The target is an amino acid-binding protein.

Target sequence: MNIESITKVTQDIVLEGNKPAKEVAQTIGKPYSTLLREINPFDDNAKLGAGTLMDILKATNEVRPLEYIAQCIGYTLKPRVN

Starting antibody Fv, numbered sequentially along each chain: VH: QVQLQESGPGLVKPSETLSLTCTVSGFSMSSSGLHWVRQAPGKGLEWLGVINDTGQTKYNTPFTSRLTISVDTSKNQFSLKLSSVTAADTAVYYCARNYGGGEFHWGQGTLVTVSS VL: EIVLTQSPDFQSVTPKEKVTITCRASQSVYYELHWYQQKPDQSPKLLIKHASELLSGIPSRFSGSGSGTDFTLTINSLEAEDAATYYCQQDSTMRYTFGQGTKLEIK

Backbone model:
């Protein structure tokens, strides 16, 4: 599993999403500059924690980083059906 | 409007250093990936590397010993230096910018010929 | 290094016909595979991102599919203006690569 790729995909959903990145930061309770540093894929010592990733997924309603992880270990995602 | 313009010598002698500058406008460098891509005549696109506004870089693996990309945000410029060039380095060189995933905004490209 | 191999290298096509171009990655790039169009003396133009997301302003005759290692670009009814070279490109890491290209010409 490539941590740089997880960080890059996560940066993509934060920056490309339909919610402003500053609003994502506010929603997850992090300073904007802290969020940008944690999702910086140029940093070989990536510091995107699992908790922060979960918060980002919830705040953006995007699943691509989680799909990336699942495929790395041989699984696919399916939405839950009630 | 996003604009990128390559500049530099069009002819470089073998064994010397190829040096190009990309001058940019119409976007914030603080949110950008700043890329160099080249295309040898009649051949495909080859990604060389990327730099951000704080100078962090990633290079295409075959070029790590010869390639330097740098940025000067005060001049709205980023640059490429490729050392020890040969005829195989003859190509159109593009600078490009993206924000987030996928979409490059490209310069017009500049041909650099490596010849005695 | 992640190598992208396109097929075919060249195709001569009659207008209105369906065109299929494939891109095979040497290792999984998940959905991080993009398609570019390049016409002579022009910079490349992005058509499709993330395997299947058609960019705004691109004609609906273009579509993409696939994930992992096997990807396909489809032009359902070729127009004369679609004569160009097409490249796949991956950014599953911060080290990007391009496929070798597929040149389409009109018969």
């Amino acid at each position: 599993m490539n941590i740089e790729s997880i960080t890059k995909v996560t940066q993509d959903i934060v920056l490309e999403g339909n919610k402003p990145a500053k609003e994502v930061a506010q929603t997850i309770g992090k300073p904007y500059s802290t969020l940008l540093r944690e999702i910086n894929p140029f940093d070989d010592n990536a510091k995107l924690g699992a908790g922060t990733l979960m918060d980002i997924l919830k705040a953006t309603n995007e699943v691509r980083p989680l799909e990336y992880i699942a495929q790395c270990i041989g699984y696919t995602l399916k939405p839950r059906v009630n | 409007q996003v604009q990128l313009q390559e500049s530099g010598p069009g002819l470089v002698k073998p064994s010397e250093t190829l040096s190009l500058t990309c001058t940019v406008s119409g976007f914030s460098m603080s949110s950008s990936g700043l890329h160099w891509v080249r295309q040898a005549p009649g051949k495909g696109l080859e990604w060389l590397g990327v730099i951000n506004d704080t100078g962090q870089t990633k290079y295409n693996t075959p070029f790590t010993s010869r390639l330097t990309i740098s940025v000067d945000t005060s001049k709205n410029q980023f640059s490429l230096k490729l050392s020890s060039v040969t005829a195989a380095d003859t190509a159109v060189y593009y600078c490009a910018r993206n924000y987030g995933g996928g979409e490059f905004h490209w310069g017009q490209g500049t041909l650099v010929t490596v010849s005695s | 290094e992640i190598v992208l191999t396109q097929s075919p290298d060249f195709q001569s096509v009659t207008p209105k016909e369906k065109v299929t171009i494939t891109c095979r990655a040497s290792q999984s790039v998940y959905y991080e595979l993009h398609w570019y169009q390049q016409k002579p003396d022009q910079s490349p133009k992005l058509l499709i991102k993330h395997a299947s997301e058609l960019l705004s302003g691109i004609p609906s005759r273009f579509s993409g599919s696939g994930s992992g290692t096997d990807f396909t670009l489809t032009i359902n009814s070729l127009e004369a203006e679609d004569a160009a070279t097409y490249y796949c490109q991956q950014d599953s890491t911060m080290r990007y690569t391009f496929g070798q290209g597929t040149k389409l010409e009109i018969k």

All structures and binding effects described here are computed predictions, not measurements.

## Mutant 1: VL D91E

Here D91E, in CDR-L3, is examined. The starting design, which is the first parent, cannot be placed reliably on the target, so the contacts of VL Asp91 are unknown. Predicted binding is diminished by the replacement. The mutant's placement is also uncertain, leaving the loss unexplained, and Asp91 stays.

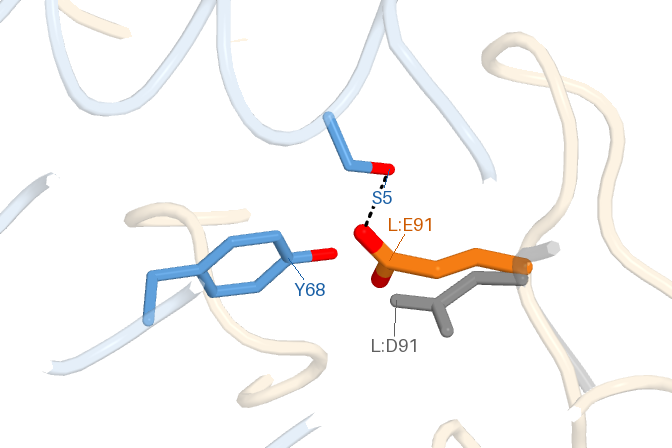
VL D91E near target Ser5 and Tyr68, with the parent overlaid on the mutant's pose, the old side chain gray, the new one orange and target residues blue. In every panel, a dashed line is a polar contact in that particular model; only those that persist from model to model count as bonds in the text.

## Mutant 2: VL S92N

VL Ser92, also in CDR-L3, has no assignable contacts. S92N, when placed in the parent, seems unfavorable to predicted binding. No dependable pose emerges to show why, and serine is kept.

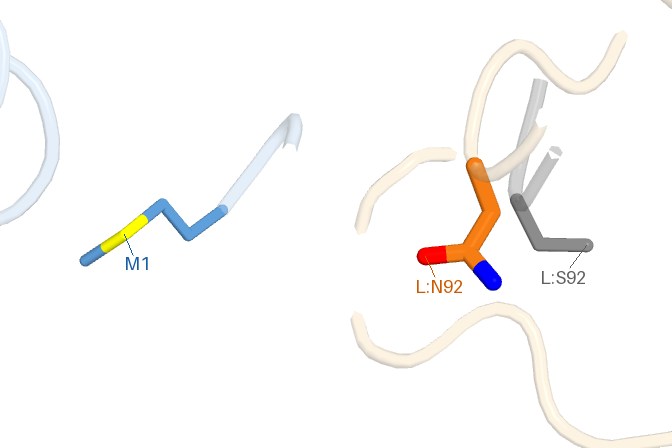
VL S92N near target Met1, with the parent overlaid on the mutant's pose.

## Mutant 3: VH T57A

T57A removes a hydroxyl and a methyl group from VH Thr57, a CDR-H2 residue whose contacts are unknown. The mutant's modelled binding underperforms the parent's. Neither complex is defined well enough to suggest a cause, and threonine remains.

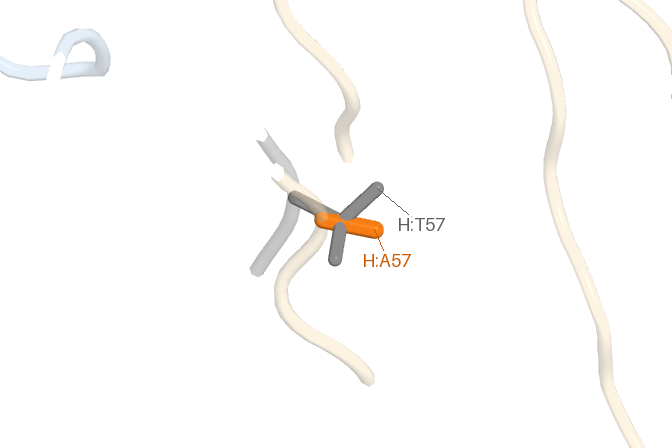
VH T57A, with the parent overlaid on the mutant's pose and no target residue close enough to draw.

## Mutant 4: VH S30E

Here S30E is examined at VH Ser30, in CDR-H1, whose partners are likewise undetermined. Predicted binding is enhanced, and this mutant becomes the parent. The Fv now takes a credible pose, with Glu30 against target Leu36. The longer side chain may reach a surface that serine cannot.

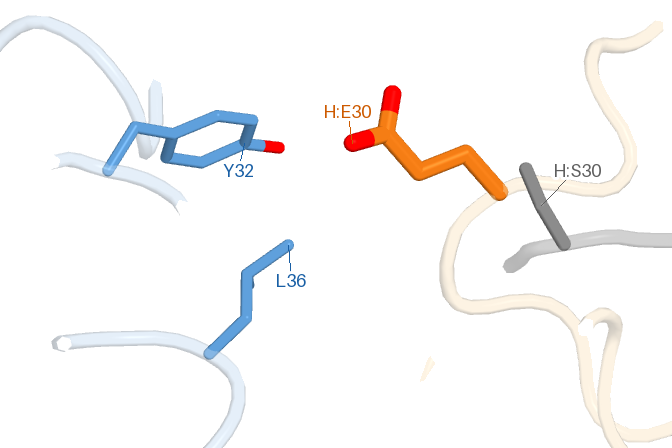
VH S30E with target Tyr32 and Leu36.

## Mutant 5: VH S31T

VH Ser31, in CDR-H1, only grazes target Leu15 and Leu36. S31T appears favorable to computed binding and is carried forward. Thr31 rests against both leucines, and VH Lys58 gains a salt bridge to target Asp44. The added methyl probably fills space beside this nonpolar patch while the hydroxyl is preserved.

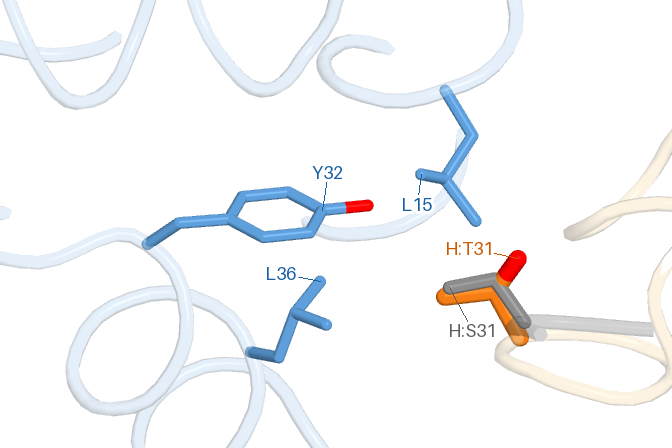
VH S31T with target Leu15, Tyr32 and Leu36.

## Mutant 6: VL Y30V

Y30V replaces VL Tyr30, which lies in CDR-L1 against target Met1, Tyr68 and Gln71. The mutant outperforms the parent in predicted binding and takes its place. Val30 keeps the contacts with target Tyr68 and Gln71 and trades Met1 for Glu67, while VL Tyr96 meets target Lys8. A compact nonpolar residue may let VL sit more snugly on these helices.

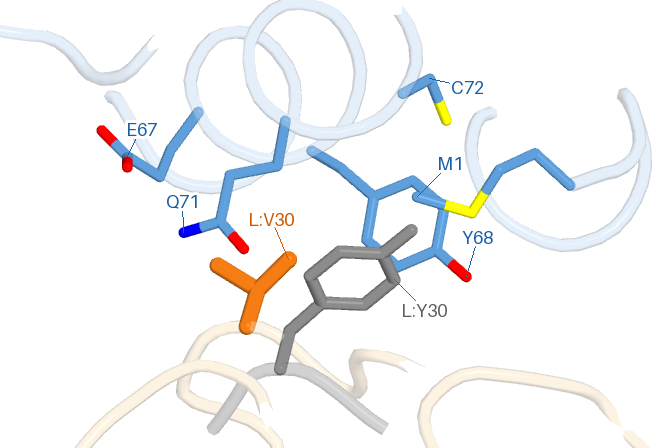
VL Y30V with target Met1, Glu67, Tyr68, Gln71 and Cys72.

## Mutant 7: VH Q56R

Here Q56R is examined in CDR-H2, where VH Gln56 hydrogen-bonds to target Asn40 and leans on Phe42. Predicted binding is greatly diminished, and the parent stands. Arg56 instead forms a salt bridge with target Glu4 and contacts Asp44. The Fv moves, and VH Lys58 loses its hold on target Phe42 and Asp44. New hydrogen bonds elsewhere apparently cannot compensate for disturbing this target loop.

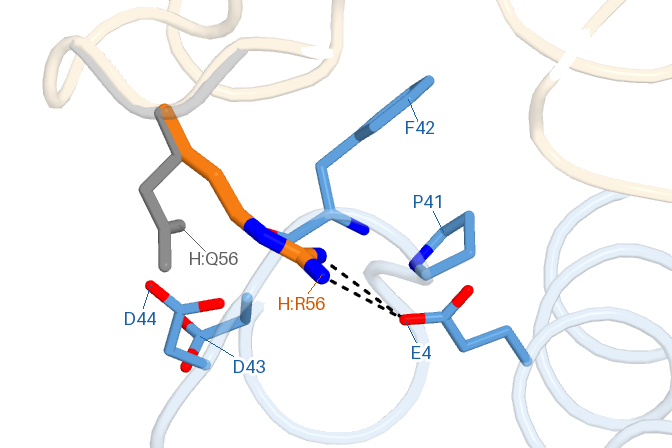
VH Q56R with target Glu4, Pro41, Phe42, Asp43 and Asp44, the parent overlaid on the mutant's pose.

## Mutant 8: VL S92D

In the current parent, VL Ser92 contacts target Tyr68 and hydrogen-bonds through its backbone to target Ser5. S92D seems inconsequential for predicted binding and is not adopted. Asp92 keeps those contacts and adds hydrogen bonds to target Asn2, Ser5 and Tyr68. However, the Fv shifts, parting VH Gln56 from target Asn40 and Phe42, so gains and losses plausibly cancel.

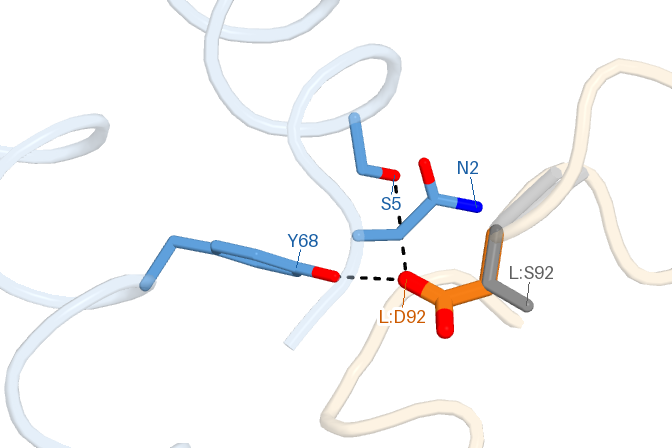
VL S92D with target Asn2, Ser5 and Tyr68, the parent overlaid on the mutant's pose.

## Mutant 9: VL S92K

S92K puts a long, positive side chain in place of the same serine, beside target Ser5 and Tyr68. The mutant's computed binding falls far below the parent's, so serine stays. Lys92 retains the backbone bond to target Ser5 but leaves Tyr68, and in the altered pose VH Gln56 and Lys58 no longer lie against target Phe42. Aspartate causes similar losses at Phe42, but lysine adds no bonds of its own, which may explain the difference.

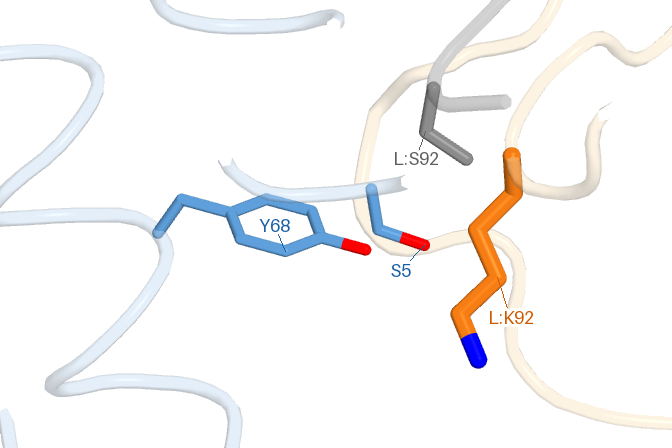
VL S92K with target Ser5 and Tyr68.

## Mutant 10: VH Y99N

Here Y99N is examined in CDR-H3, where VH Tyr99 rests on target Leu15. Modelled binding is diminished, and tyrosine is retained. Asn99 only skims target Leu15 and Glu16. VH Thr31 also loses contact with target Leu36, and VH Lys58 its salt bridge to target Asp44. A small polar amide probably cannot cover the leucine as the ring does.

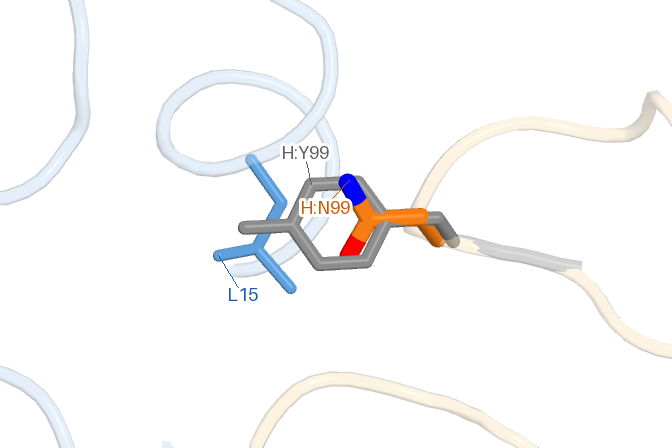
VH Y99N with target Leu15.

## Mutant 11: VL E32S

VL Glu32, in CDR-L1, contacts target Val9 and forms a salt bridge with target Arg64, while lying near the like charge of target Asp12. E32S, when placed in the parent, appears favorable to predicted binding and is carried forward. Ser32 and the backbone of VL Val29 both hydrogen-bond to target Tyr68. VH Glu30 gains a hydrogen bond to target Tyr32 and settles against Leu36, although VH Lys58 loses a salt bridge to target Glu4. Relief of repulsion and the new hydrogen bonds likely outweigh the lost ion pairs.

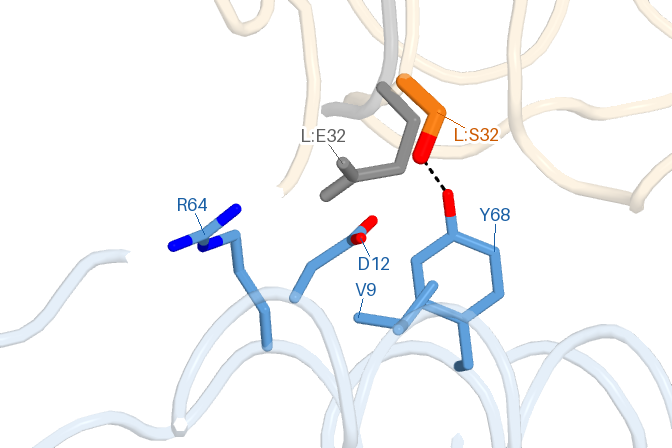
VL E32S with target Val9, Asp12, Arg64 and Tyr68.

## Mutant 12: VH T31V

T31V exchanges the hydroxyl of VH Thr31, which sits against target Leu15 and Leu36, for a methyl. The mutant's predicted binding greatly underperforms the parent's, and threonine stays. Val31 makes only faint contact with target Leu15. In CDR-H3, VH Tyr99 leaves that leucine and VH Gly101 loses its backbone bonds to target Asp12 and Glu16. Since both serine and valine fare worse than threonine, this site seems to need the methyl and hydroxyl together.

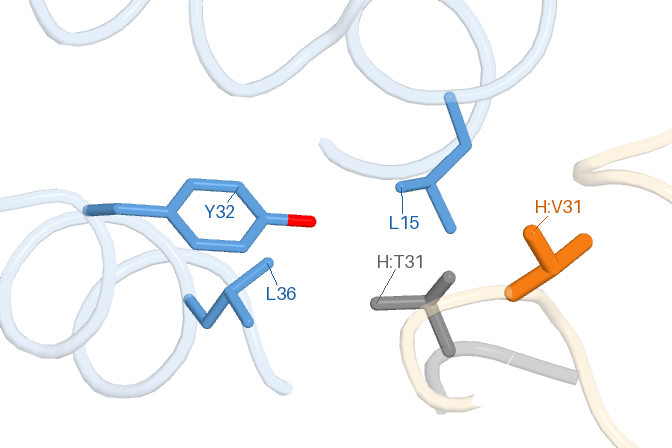
VH T31V with target Leu15, Tyr32 and Leu36.

## Mutant 13: VH T54L

Here T54L is examined at VH Thr54, a CDR-H2 residue with no persistent target contact. Predicted binding is essentially unaffected, and the parent is kept. Leu54 merely brushes target Asn40, probably too near the interface edge to matter.

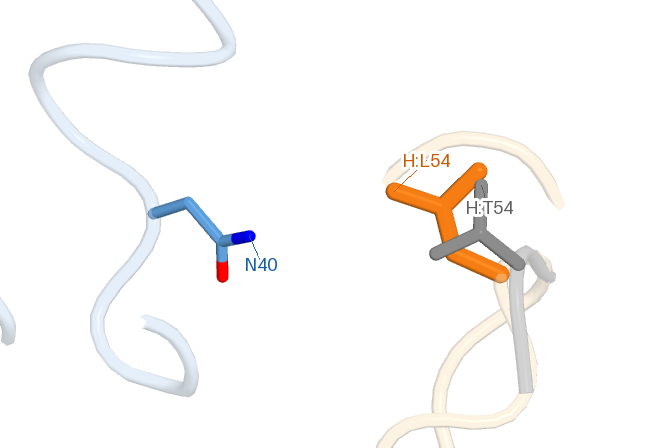
VH T54L with target Asn40.

## Mutant 14: VL M94R

VL Met94, in CDR-L3, nestles among target Lys8, Pro41 and Phe42, and its backbone hydrogen-bonds to target Glu4. M94R seems strongly unfavorable to computed binding and is dropped. The mutant cannot be positioned reliably, so its contacts are unknown. A positive charge presumably suits neither this largely nonpolar niche nor the neighboring lysine.

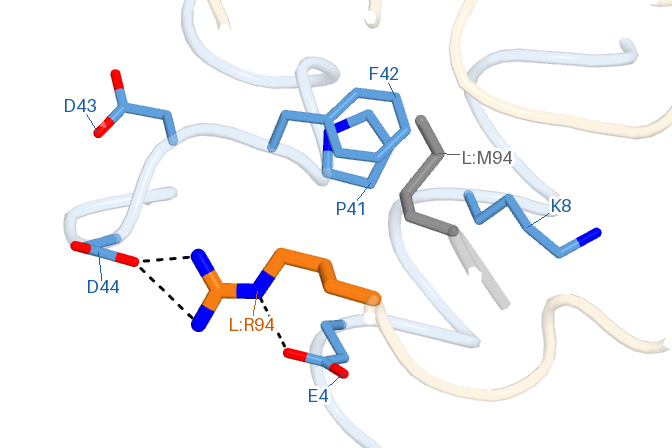
VL M94R with target Glu4, Lys8, Pro41, Phe42, Asp43 and Asp44.

## Mutant 15: VH Y99M

Y99M substitutes a flexible nonpolar chain for the VH Tyr99 ring that contacts target Leu15. The mutant's predicted binding trails the parent's by a wide margin, and tyrosine remains. Met99 scarcely reaches the leucine, and hydrogen bonds are lost between VH Glu30 and target Tyr32 and between VL His50 and target Glu16. Together with Y99N, this suggests that the ring's size and shape matter beyond hydrophobicity alone.

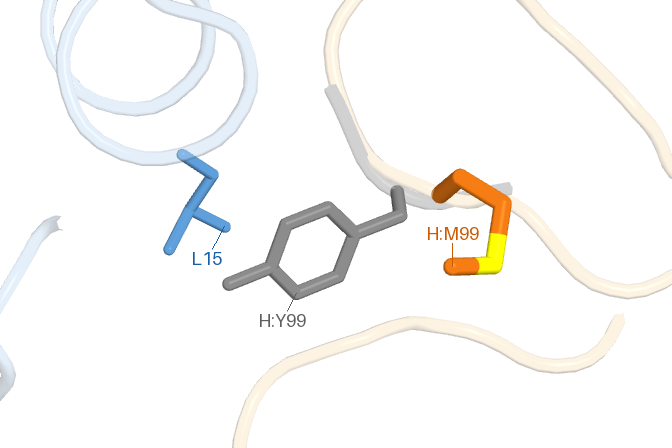
VH Y99M with target Leu15.

## Mutant 16: VH G100K

Here G100K is examined in CDR-H3, where VH Gly100 lightly contacts target Asp12, Leu15 and Glu16. Modelled binding is diminished, so glycine is kept. Lys100 lies against target Glu16 without forming a salt bridge. VH Tyr99 slips off target Leu15, and VH Gly101 and Glu30 lose hydrogen bonds to target Asp12 and Tyr32, respectively. Despite its complementary charge, lysine may distort the loop.

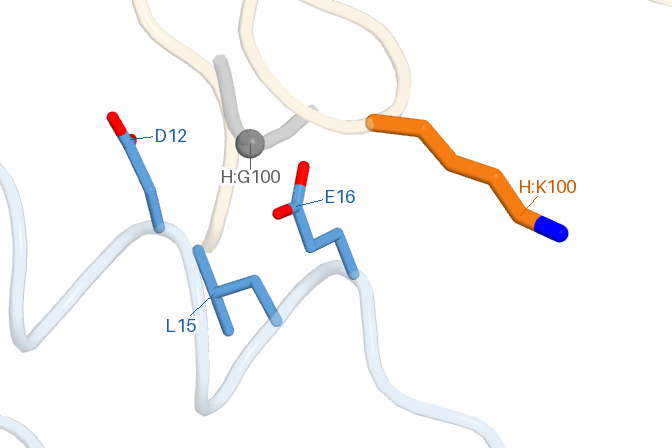
VH G100K with target Asp12, Leu15 and Glu16.

## Mutant 17: VH Q56N

Q56N shortens VH Gln56, the partner of target Asn40 and Phe42, by one methylene. In the parent, it appears highly unfavorable to predicted binding, and glutamine stays. No trustworthy pose remains to show the cause. With arginine also faring poorly, the site may require an amide at glutamine's reach.

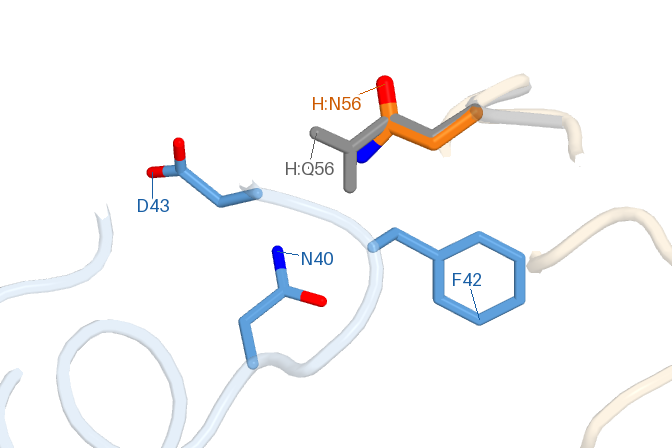
VH Q56N with target Asn40, Phe42 and Asp43, the mutant overlaid on the parent's pose.

## Mutant 18: VL S32I

S32I replaces VL Ser32, which hydrogen-bonds to target Tyr68. The mutant's computed binding falls well short of the parent's, a large loss that leaves serine in place. Ile32 contacts the tyrosine but cannot keep the hydrogen bond. The Fv is displaced, separating VH Glu30 from target Tyr32 and Leu36 and breaking the bond from VH Gln56 to target Asn40. Both this result and the earlier one with glutamate suggest that the site prefers a small, neutral, polar residue.

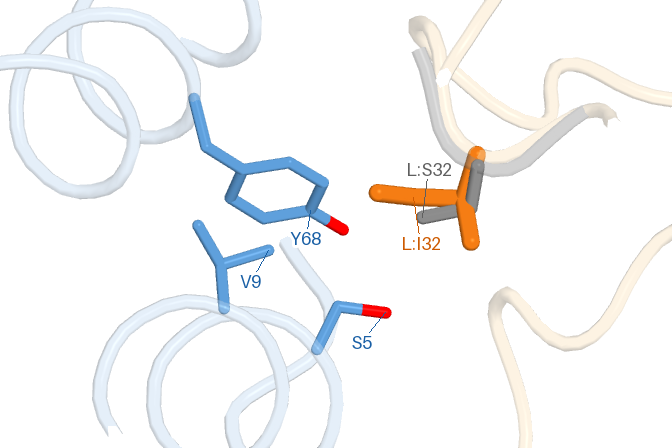
VL S32I with target Ser5, Val9 and Tyr68, the parent overlaid on the mutant's pose.

## Final design and target preferences

The best design overall is mutant 11, which carries VH S30E and S31T with VL Y30V and E32S. Its predicted binding is far better than that of the starting design, and its interface is modelled with moderate confidence.

Final sequence: VH: QVQLQESGPGLVKPSETLSLTCTVSGFSMETSGLHWVRQAPGKGLEWLGVINDTGQTKYNTPFTSRLTISVDTSKNQFSLKLSSVTAADTAVYYCARNYGGGEFHWGQGTLVTVSS VL: EIVLTQSPDFQSVTPKEKVTITCRASQSVVYSLHWYQQKPDQSPKLLIKHASELLSGIPSRFSGSGSGTDFTLTINSLEAEDAATYYCQQDSTMRYTFGQGTKLEIK

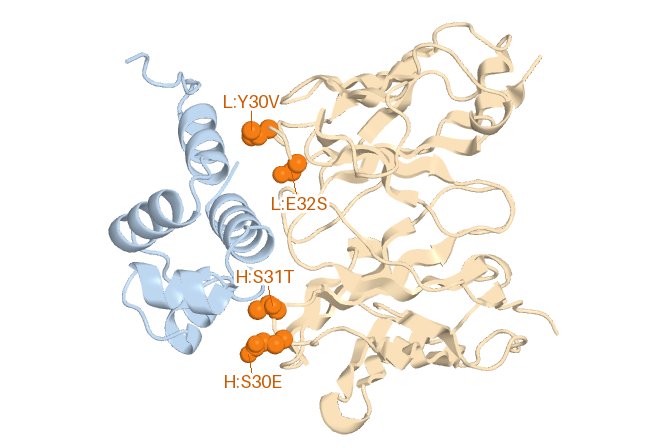
The final complex, with the target pale blue, the Fv pale orange and side chains that differ from the start shown as orange spheres.

Around target Leu15, Tyr32 and Leu36, the predictions favor glutamate at VH 30 for its reach and hydrogen bond, threonine at VH 31 and a tyrosine ring at VH 99. Glycine at VH 100 is preferred to lysine, apparently helping the VH Gly101 backbone bond to target Asp12 alongside Glu16.

At the target loop from Asn40 to Asp44, they favor surrounding Phe42, with glutamine at VH 56 and nonpolar methionine at VL 94. VH Val50, Asn52 and Lys58 also contact this ring, and Lys58 pairs with target Asp44, although these positions are not varied.

Near target Tyr68, the predictions favor small side chains: valine at VL 30, serine at VL 32, and serine or aspartate at VL 92. VL Asp91 supplies a salt bridge to target Lys8, and VL His50 hydrogen-bonds to target Glu16 and Arg64.

The predictions disfavor positive replacements at VH 56, VH 100, VL 92 and VL 94, even where target acids lie nearby, and glutamate at VL 32 beside target Asp12. They also disfavor shortening VH Gln56, removing the ring of VH Tyr99, or exchanging the hydroxyl-bearing residues at VH 31 and VL 32 for purely nonpolar ones.